# Mutations at a nanobody interface with a DUF87 domain-containing protein

The target was a DUF87 domain-containing protein from the TACK group.

Target sequence: MFRASDLLGKRILLVGDVGSGKTILTLNIVNKFIELGFGSEITILDFAPISIYHSGRRVGGKLIEYSFHQNLVKRYVDVDTYPPRILGKCRDEVLMYAKINRCRCESALKDFIDNPSNILIINDVSIYYHIGDLGLIVDALKLCKTFIGNAYFNGFIEDKFSTGISINEREMTKFLMNLMDLTINLNLQSLRLI

Starting nanobody, numbered sequentially: DVQLVESGGGLVQAGGSLRLSCAASGFTFSSYYMYWGRQAPGKGREWVSGISTNGGLAYYASSVKGRFTISRDNAKNTLYLQMNNLKPEDTALYYCATREWDEESGVVNPRYWGQGTQVTVSS

A model of the two together, with the target as the first chain:
């Protein structure tokens, strides 16, 4: 168990498979920051696709799907993205979706860099770097005092067309972990916010 | 004991080039992600670039992308940073770093870094 106030001033990454609780924990942390009076300092970049069912499991999910009250934060940016490995029917379609996601997420990161806030939350940061490198994430991290992000890691979603995005996603997540003060692997443990 | 020793820094005119080296010992170099960071006078530390274990993937901060190239020679246990088209804003203490991360147990091992090598870019 840990207190949300202990995360202020730190860079935190929550990683895990679909259904590991990383999105719910992210939302709970945001709600606690609002309760502590920091709502006006919070920018949320929601990179997650809208949830869909795949192989009997829910994949994706935006914070607004979980009864999130976006009017209580400074900014909520709903980025329209796709789950490339699930929707793509061939290698080219998977890469097309990943490229669309990269472009749209990059636009949201540029907007944050132009008008930063002290608390940055990214729901499913790994959507951005299915292709390419960490890019503007590193720049955005320099402009906030608190970062909470989550990322898909060591999960069940297969790269069935050998596109290389799963390898790139894993490698870039490992680079990102090295930039964090704390990484929490929800595949290995359950944590409760106090 | 893990040791990381940087070299190749110095004074250079704007627009010039330098190549930094980091000699590594005390661990299996080829199993570790390697990083360059820098710290300018009066400023916090920032990450500059990182490279995967086999050298096949790298990332760069936007301020250096296209100008700097990270590389490694696993046979020589050496990390490199080729810095081209240097700007006064690149003036900093440059250090290499590594961190073991145990995905299986979720334990985050201590980060190791060297003492750094000074790069000074004059106008």
């Amino acid at each position: 168990m840990f207190r949300a106030s202990d995360l202020l001033g730190k860079r935190i990454l929550l990683v895990g498979d679909v259904g590991s609780g990383k999105t719910i924990l992210t939302l709970n942390i945001v709600n606690k920051f609002i309760e502590l009076g920091f709502g006006s300092e919070i920018t949320i970049l929601d990179f997650a696709p809208i949830s869909i069912y795949h192989s009997g499991r829910r994949v994706g999910g935006k914070l607004i799907e979980y009864s999130f009250h976006q009017n209580l934060v400074k900014r909520y940016v709903d980025v329209d993205t796709y789950p490339p490995r699930i929707l793509g029917k061939c290698r080219d379609e998977v890469l097309m979706y990943a490229k669309i996601n990269r472009c749209r997420c990059e636009s949201a990161l540029k907007d944050f860099i132009d008008n930063p806030s002290n608390i940055l939350i990214i729901n499913d940061v790994s959507i951005y770097y299915h292709i390419g490198d960490l890019g503007l994430i590193v720049d955005a991290l320099k402009l906030c005092k608190t970062f909470i992000g989550n990322a898909y890691f060591n999960g069940f979603i297969e790269d069935k067309f050998s596109t290389g995005i799963s390898i790139n996603e894993r490698e870039m997540t490992k680079f990102l972990m090295n930039l964090m003060d704390l990484t929490i692997n929800l595949n290995l443990q359950s944590l409760r916010l106090i | 004991d893990v040791q990381l020793v940087e070299s190749g820094g110095g004074l250079v005119q704007a627009g010039g080039s330098l190549r930094l080296s980091c000699a590594a010992s005390g661990f299996t170099f080829s199993s570790y992600y390697m990083y360059w960071g820098r710290q300018a006078p009066g400023k916090g530390r920032e990450w500059v670039s990182g490279i995967s274990t086999n050298g096949g993937l790298a990332y760069y901060a936007s301020s250096v992308k296209g100008r700097f190239t990270i590389s490694r020679d696993n046979a020589k246990n050496t990390l490199y940073l080729q810095m081209n088209n240097l700007k006064p804003e690149d003036t900093a203490l440059y250090y290499c770093a590594t961190r073991e991360w145990d995905e299986e147990s979720g334990v985050v091992n201590p980060r190791y870094w060297g003492q750094g090598t000074q790069v000074t870019v004059s106008s």

All structures and effects on binding were computed, and none was tested experimentally.

## The face opposite target Phe175

The first round combined the binder mutations Tyr35Leu in CDR1 and Tyr59Leu in CDR2, and scored far below the starting design, the initial incumbent. Both tyrosines had packed against target Phe175, and Tyr35 had hydrogen-bonded to target Asn178. The variant could not be placed reliably, perhaps because leucine offers neither ring nor hydroxyl.

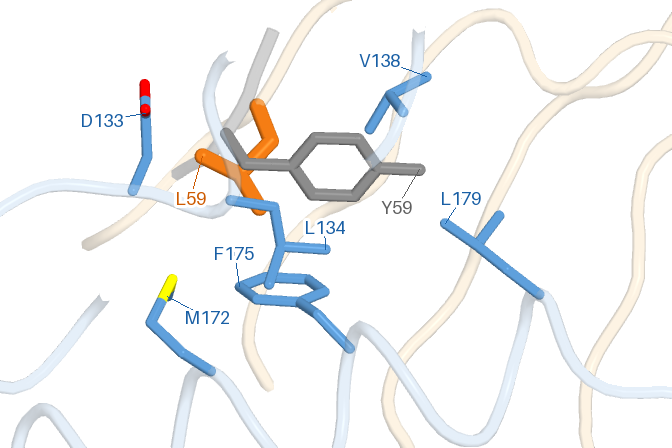
Tyr59Leu is shown near target Leu134, Val138 and Phe175, with the old side chain gray, the new orange and target residues blue. Only one of the repeated predictions is pictured each time, with dashes for its possible hydrogen bonds; some don't hold up in repeat predictions, and the text doesn't count them.

Tyr33His in CDR1, paired with Tyr59Arg, was predicted to destabilize the complex greatly, and its pose was uncertain. Histidine may have been too short to keep Tyr33's hydrogen bond to target Glu171, while arginine brought charge to a position facing the hydrophobic target residues Leu134, Val138 and Phe175.

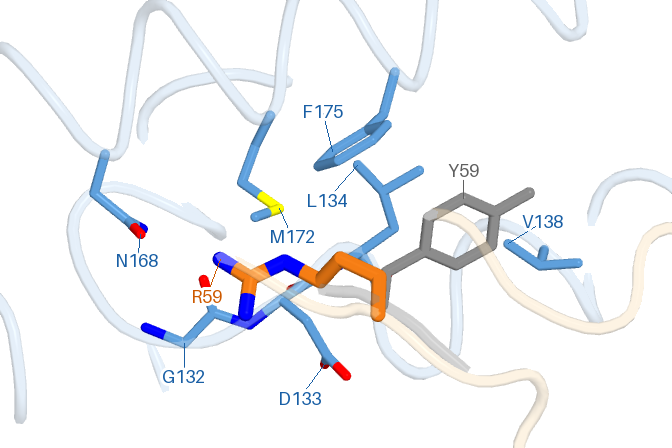
Tyr59Arg, overlaid on the earlier pose, near target Leu134, Val138 and Phe175.

Round three joined Tyr35Leu to Gly106Arg in CDR3 and scored below the incumbent. Gly106 had only grazed target Leu188, so losing Tyr35's packing and hydrogen bond seemed the likelier cause, although no dependable model emerged to support this.

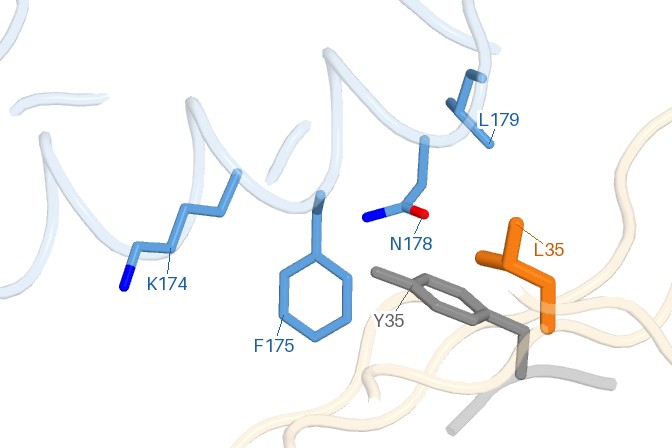
Tyr35Leu beside target Phe175, Asn178 and Leu179.

Tyr59Arg with Ser105Gly in CDR3 was predicted to diminish binding sharply, leaving the pose unresolved. Ser105 had scarcely met target Leu188. Suspicion therefore fell again on removing the ring from the target's hydrophobic patch, though Tyr59Arg was never tested alone.

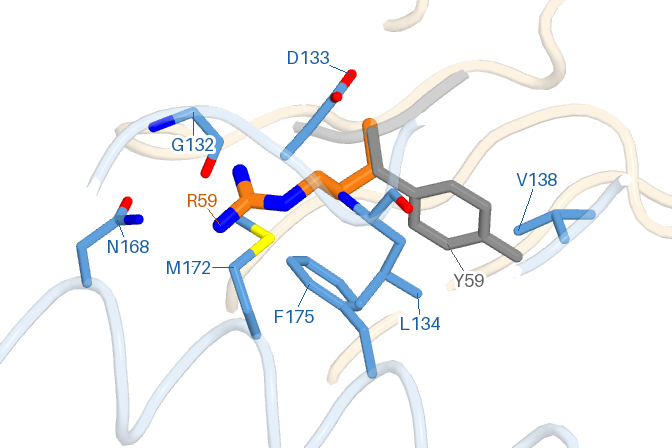
Tyr59Arg, superimposed on the earlier pose, near target Asp133, Leu134 and Phe175.

Alone, Tyr33Lys scored far below the incumbent and gave no trustworthy pose. Lysine might have paired with target Glu171, but the tyrosine had also packed against that residue, Lys174 and Phe175. A complementary charge apparently could not replace the ring.

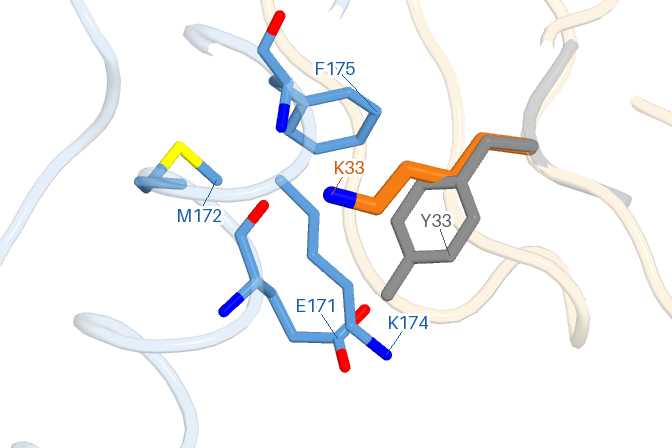
Tyr33Lys, overlaid on the earlier pose, near target Glu171, Lys174 and Phe175.

For Tyr33Asp with Ser52Trp in CDR2, the prediction was a greatly destabilized complex. With no reliable structure, two explanations remained plausible: aspartate lost the ring and could repel target Glu171, and tryptophan could crowd a site where serine had only brushed target Glu171 and Phe175.

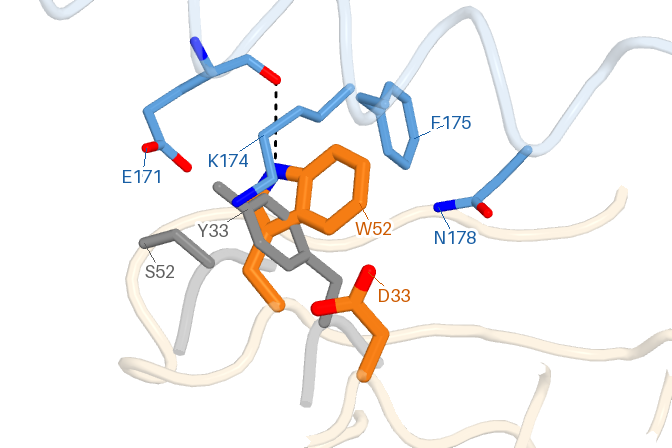
Tyr33Asp and Ser52Trp beside target Glu171, Lys174 and Phe175.

The CDR2 pair Ile51Asn and Ser52Ala scored below the incumbent, and its placement was uncertain. Both original residues had made only marginal contact with the target, so the contacts did not explain the decline.

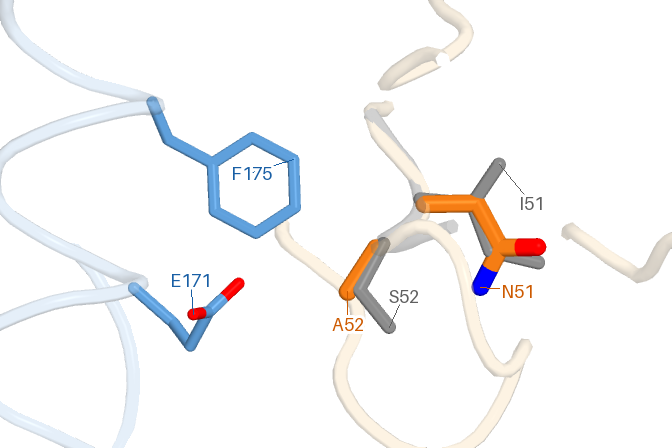
Ile51Asn and Ser52Ala near target Glu171 and Phe175.

## The CDR3 and CDR2 flanks

In round eight, Arg99Gln in CDR3 was predicted to diminish binding severely. Arginine had lain against target Asn178 and hydrogen-bonded to the backbone of target Met180. The shorter, neutral glutamine probably could not reach as far, though its pose remained undetermined.

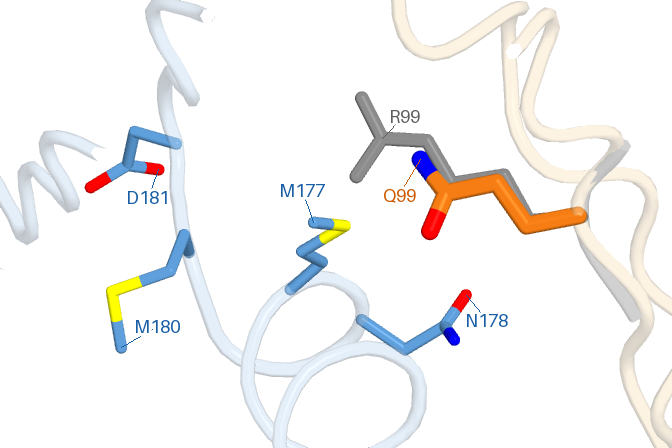
Arg99Gln beside target Asn178, Met180 and Asp181.

Ser52Asn with Trp101Leu in CDR3 was predicted to stabilize the complex greatly, and this variant became the incumbent. Asn52's amide formed a hydrogen bond to target Glu171 that serine had lacked. Leu101 kept tryptophan's packing against target Met177 and exchanged target Phe153 for Lys174. Elsewhere, the backbone of binder Tyr60 gained a hydrogen bond to target Asp133. The longer polar group, the smaller hydrophobic one, or both may have improved the fit.

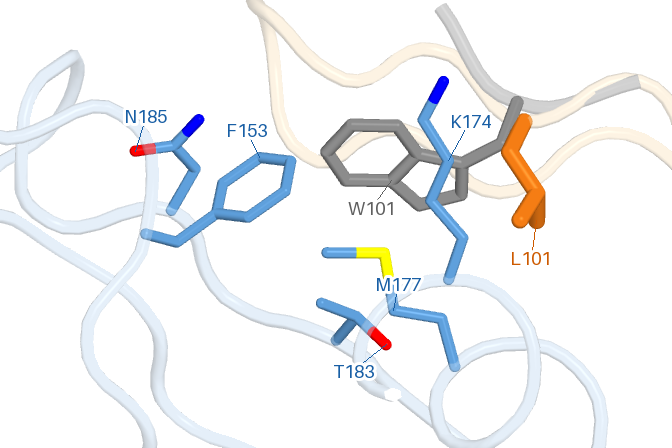
Trp101Leu among target Phe153, Lys174 and Met177.

On this background, the CDR3 mutations Glu103Thr and Ser105Trp scored far below the incumbent. Threonine gave up glutamate's salt bridges to target Arg170 and Lys174 and its backbone hydrogen bond to target Asn185, and binder Tyr60's bond also vanished. Trp105 packed against target Gln189 and Leu191, which apparently did not compensate.

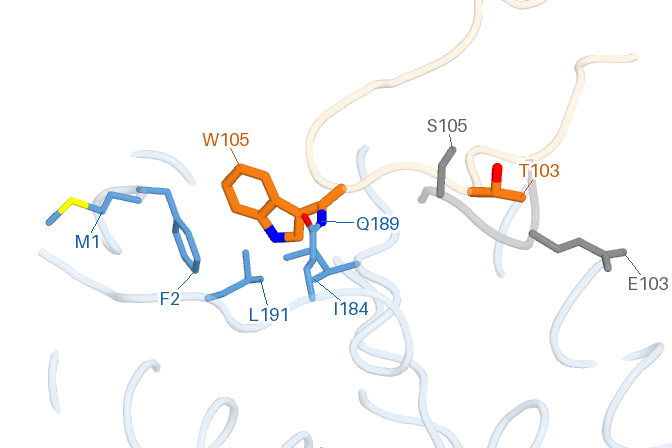
Glu103Thr and Ser105Trp near target Gln189 and Leu191, with the old binder overlaid on the new pose.

Ile51Tyr by itself was predicted to destabilize the complex markedly. Either residue merely skimmed target Phe175, leaving the result unexplained by contacts. The larger ring may have disturbed the nanobody's own packing beneath CDR2.

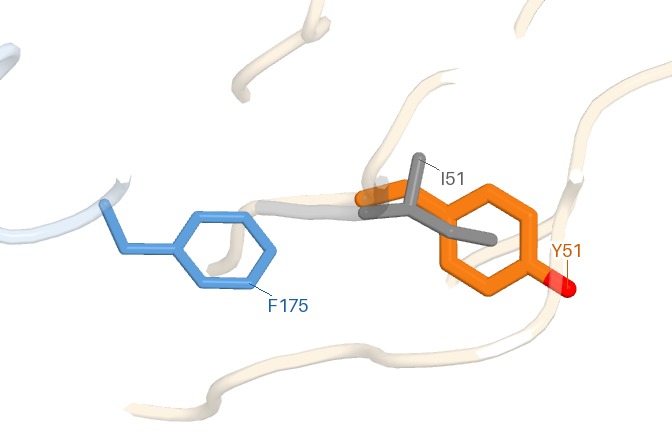
Ile51Tyr near target Phe175.

Round twelve introduced Ser105Thr and Arg111Trp in CDR3, which together were predicted to boost binding and were carried forward. Trp111 traded arginine's hydrogen bond to the backbone of target Asn178 for packing against that residue, while Thr105 stayed peripheral. Binder Leu101 also gained contact with target Asn178, and the backbone of binder Glu104 bonded to target Asn185, suggesting that the loop had settled more closely.

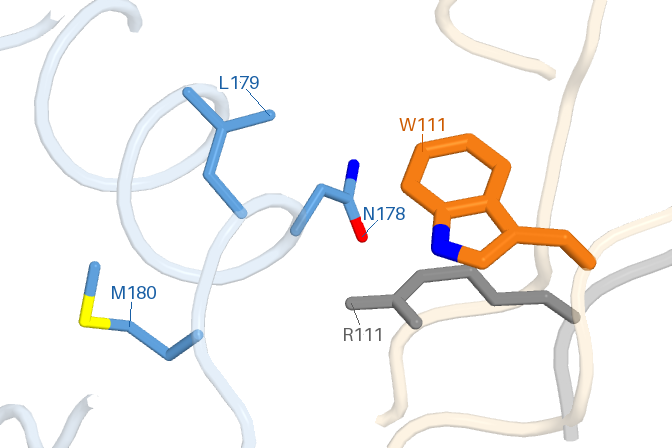
Arg111Trp beside target Asn178, Leu179 and Met180.

Gly50Phe in CDR2 with Trp111Leu scored far below the new incumbent and yielded no convincing pose. Glycine had sat at the edge of target Phe175, where a ring may not have fitted, and leucine offered target Asn178 less surface than tryptophan. Either could have been responsible.

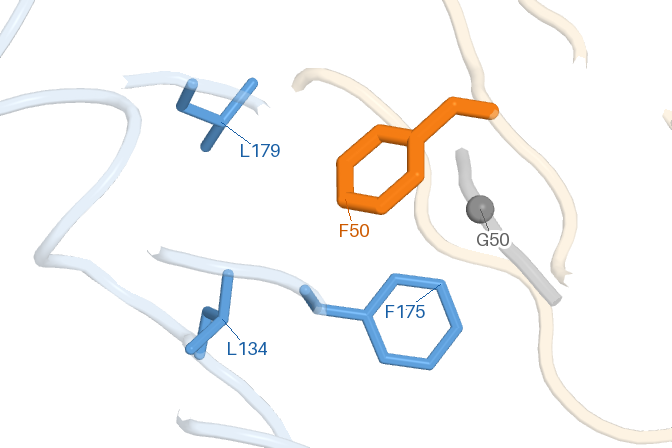
Gly50Phe near target Leu134, Phe175 and Leu179.

## Along the target helix from Ile167 to Leu179

Leu57Phe in CDR2 was predicted to stabilize the complex and joined the incumbent. Whereas leucine had packed only against target Glu171, phenylalanine also reached Ile167, Asn168 and Met172, its broad ring plausibly covering the helix better. Binder Asn52 gained packing against target Glu171, although binder Leu101 lost its packing against target Lys174.

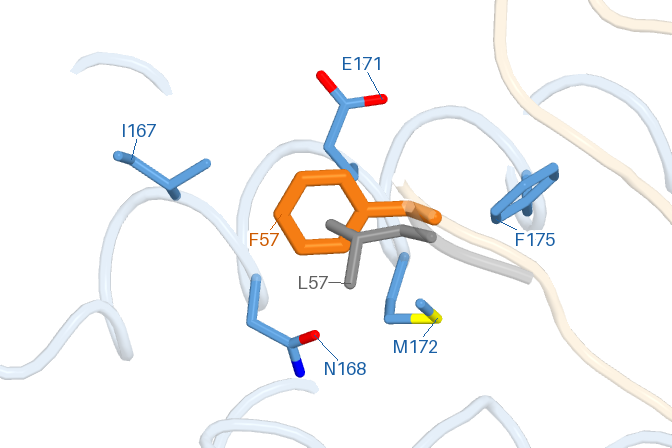
Leu57Phe against target Ile167, Asn168, Glu171 and Met172.

Together, Tyr33His and Arg99His were predicted to diminish binding steeply. His33 still met target Phe175 but lost the bond to Glu171 and the packing against Lys174. His99 packed against and hydrogen-bonded to target Asn178, but lacked arginine's bonds to the target backbone at Asn178 and Met180. Histidine seemed too short at both sites.

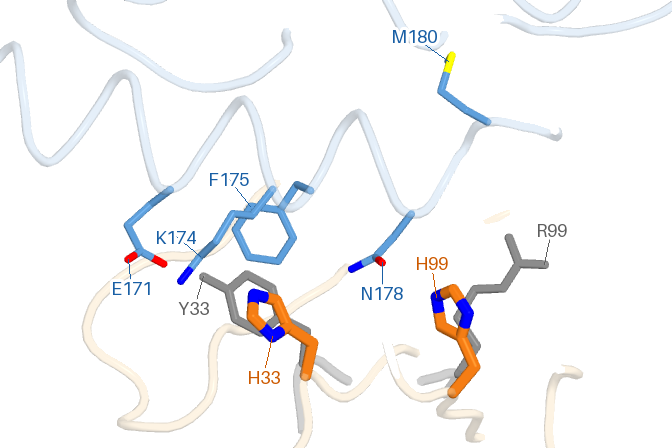
Tyr33His and Arg99His near target Glu171, Phe175, Asn178 and Met180.

## The interface as a whole

The best design carried Ser52Asn, Leu57Phe, Trp101Leu, Ser105Thr and Arg111Trp. It scored far above the start, with a confidently modelled interface.

Final sequence: DVQLVESGGGLVQAGGSLRLSCAASGFTFSSYYMYWGRQAPGKGREWVSGINTNGGFAYYASSVKGRFTISRDNAKNTLYLQMNNLKPEDTALYYCATRELDEETGVVNPWYWGQGTQVTVSS

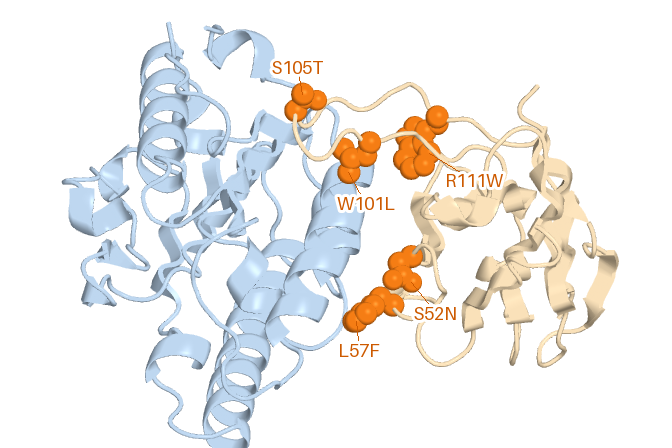
The final complex, with the target pale blue, the binder pale orange and side chains that differ from the start as orange spheres.

The predictions favored a binder that surrounded target Phe175 with tyrosines at 33, 35 and 59 and extended this aromatic cover with Phe57. They also favored polar groups with sufficient reach: Arg99 for the target backbone, Glu103 for target Arg170 and Lys174, and Asn52 for target Glu171. A compact hydrophobic residue at 101 and a broad ring at 111 suited the best design, although these, like Asn52 and Thr105, arrived in paired mutations.

The clearest changes to avoid were Tyr33Lys, Ile51Tyr and Arg99Gln, each costly alone. Paired mutations argued more tentatively against removing the other tyrosine rings, neutralizing Glu103, or adding a large aromatic side chain at binder position 50 or 52.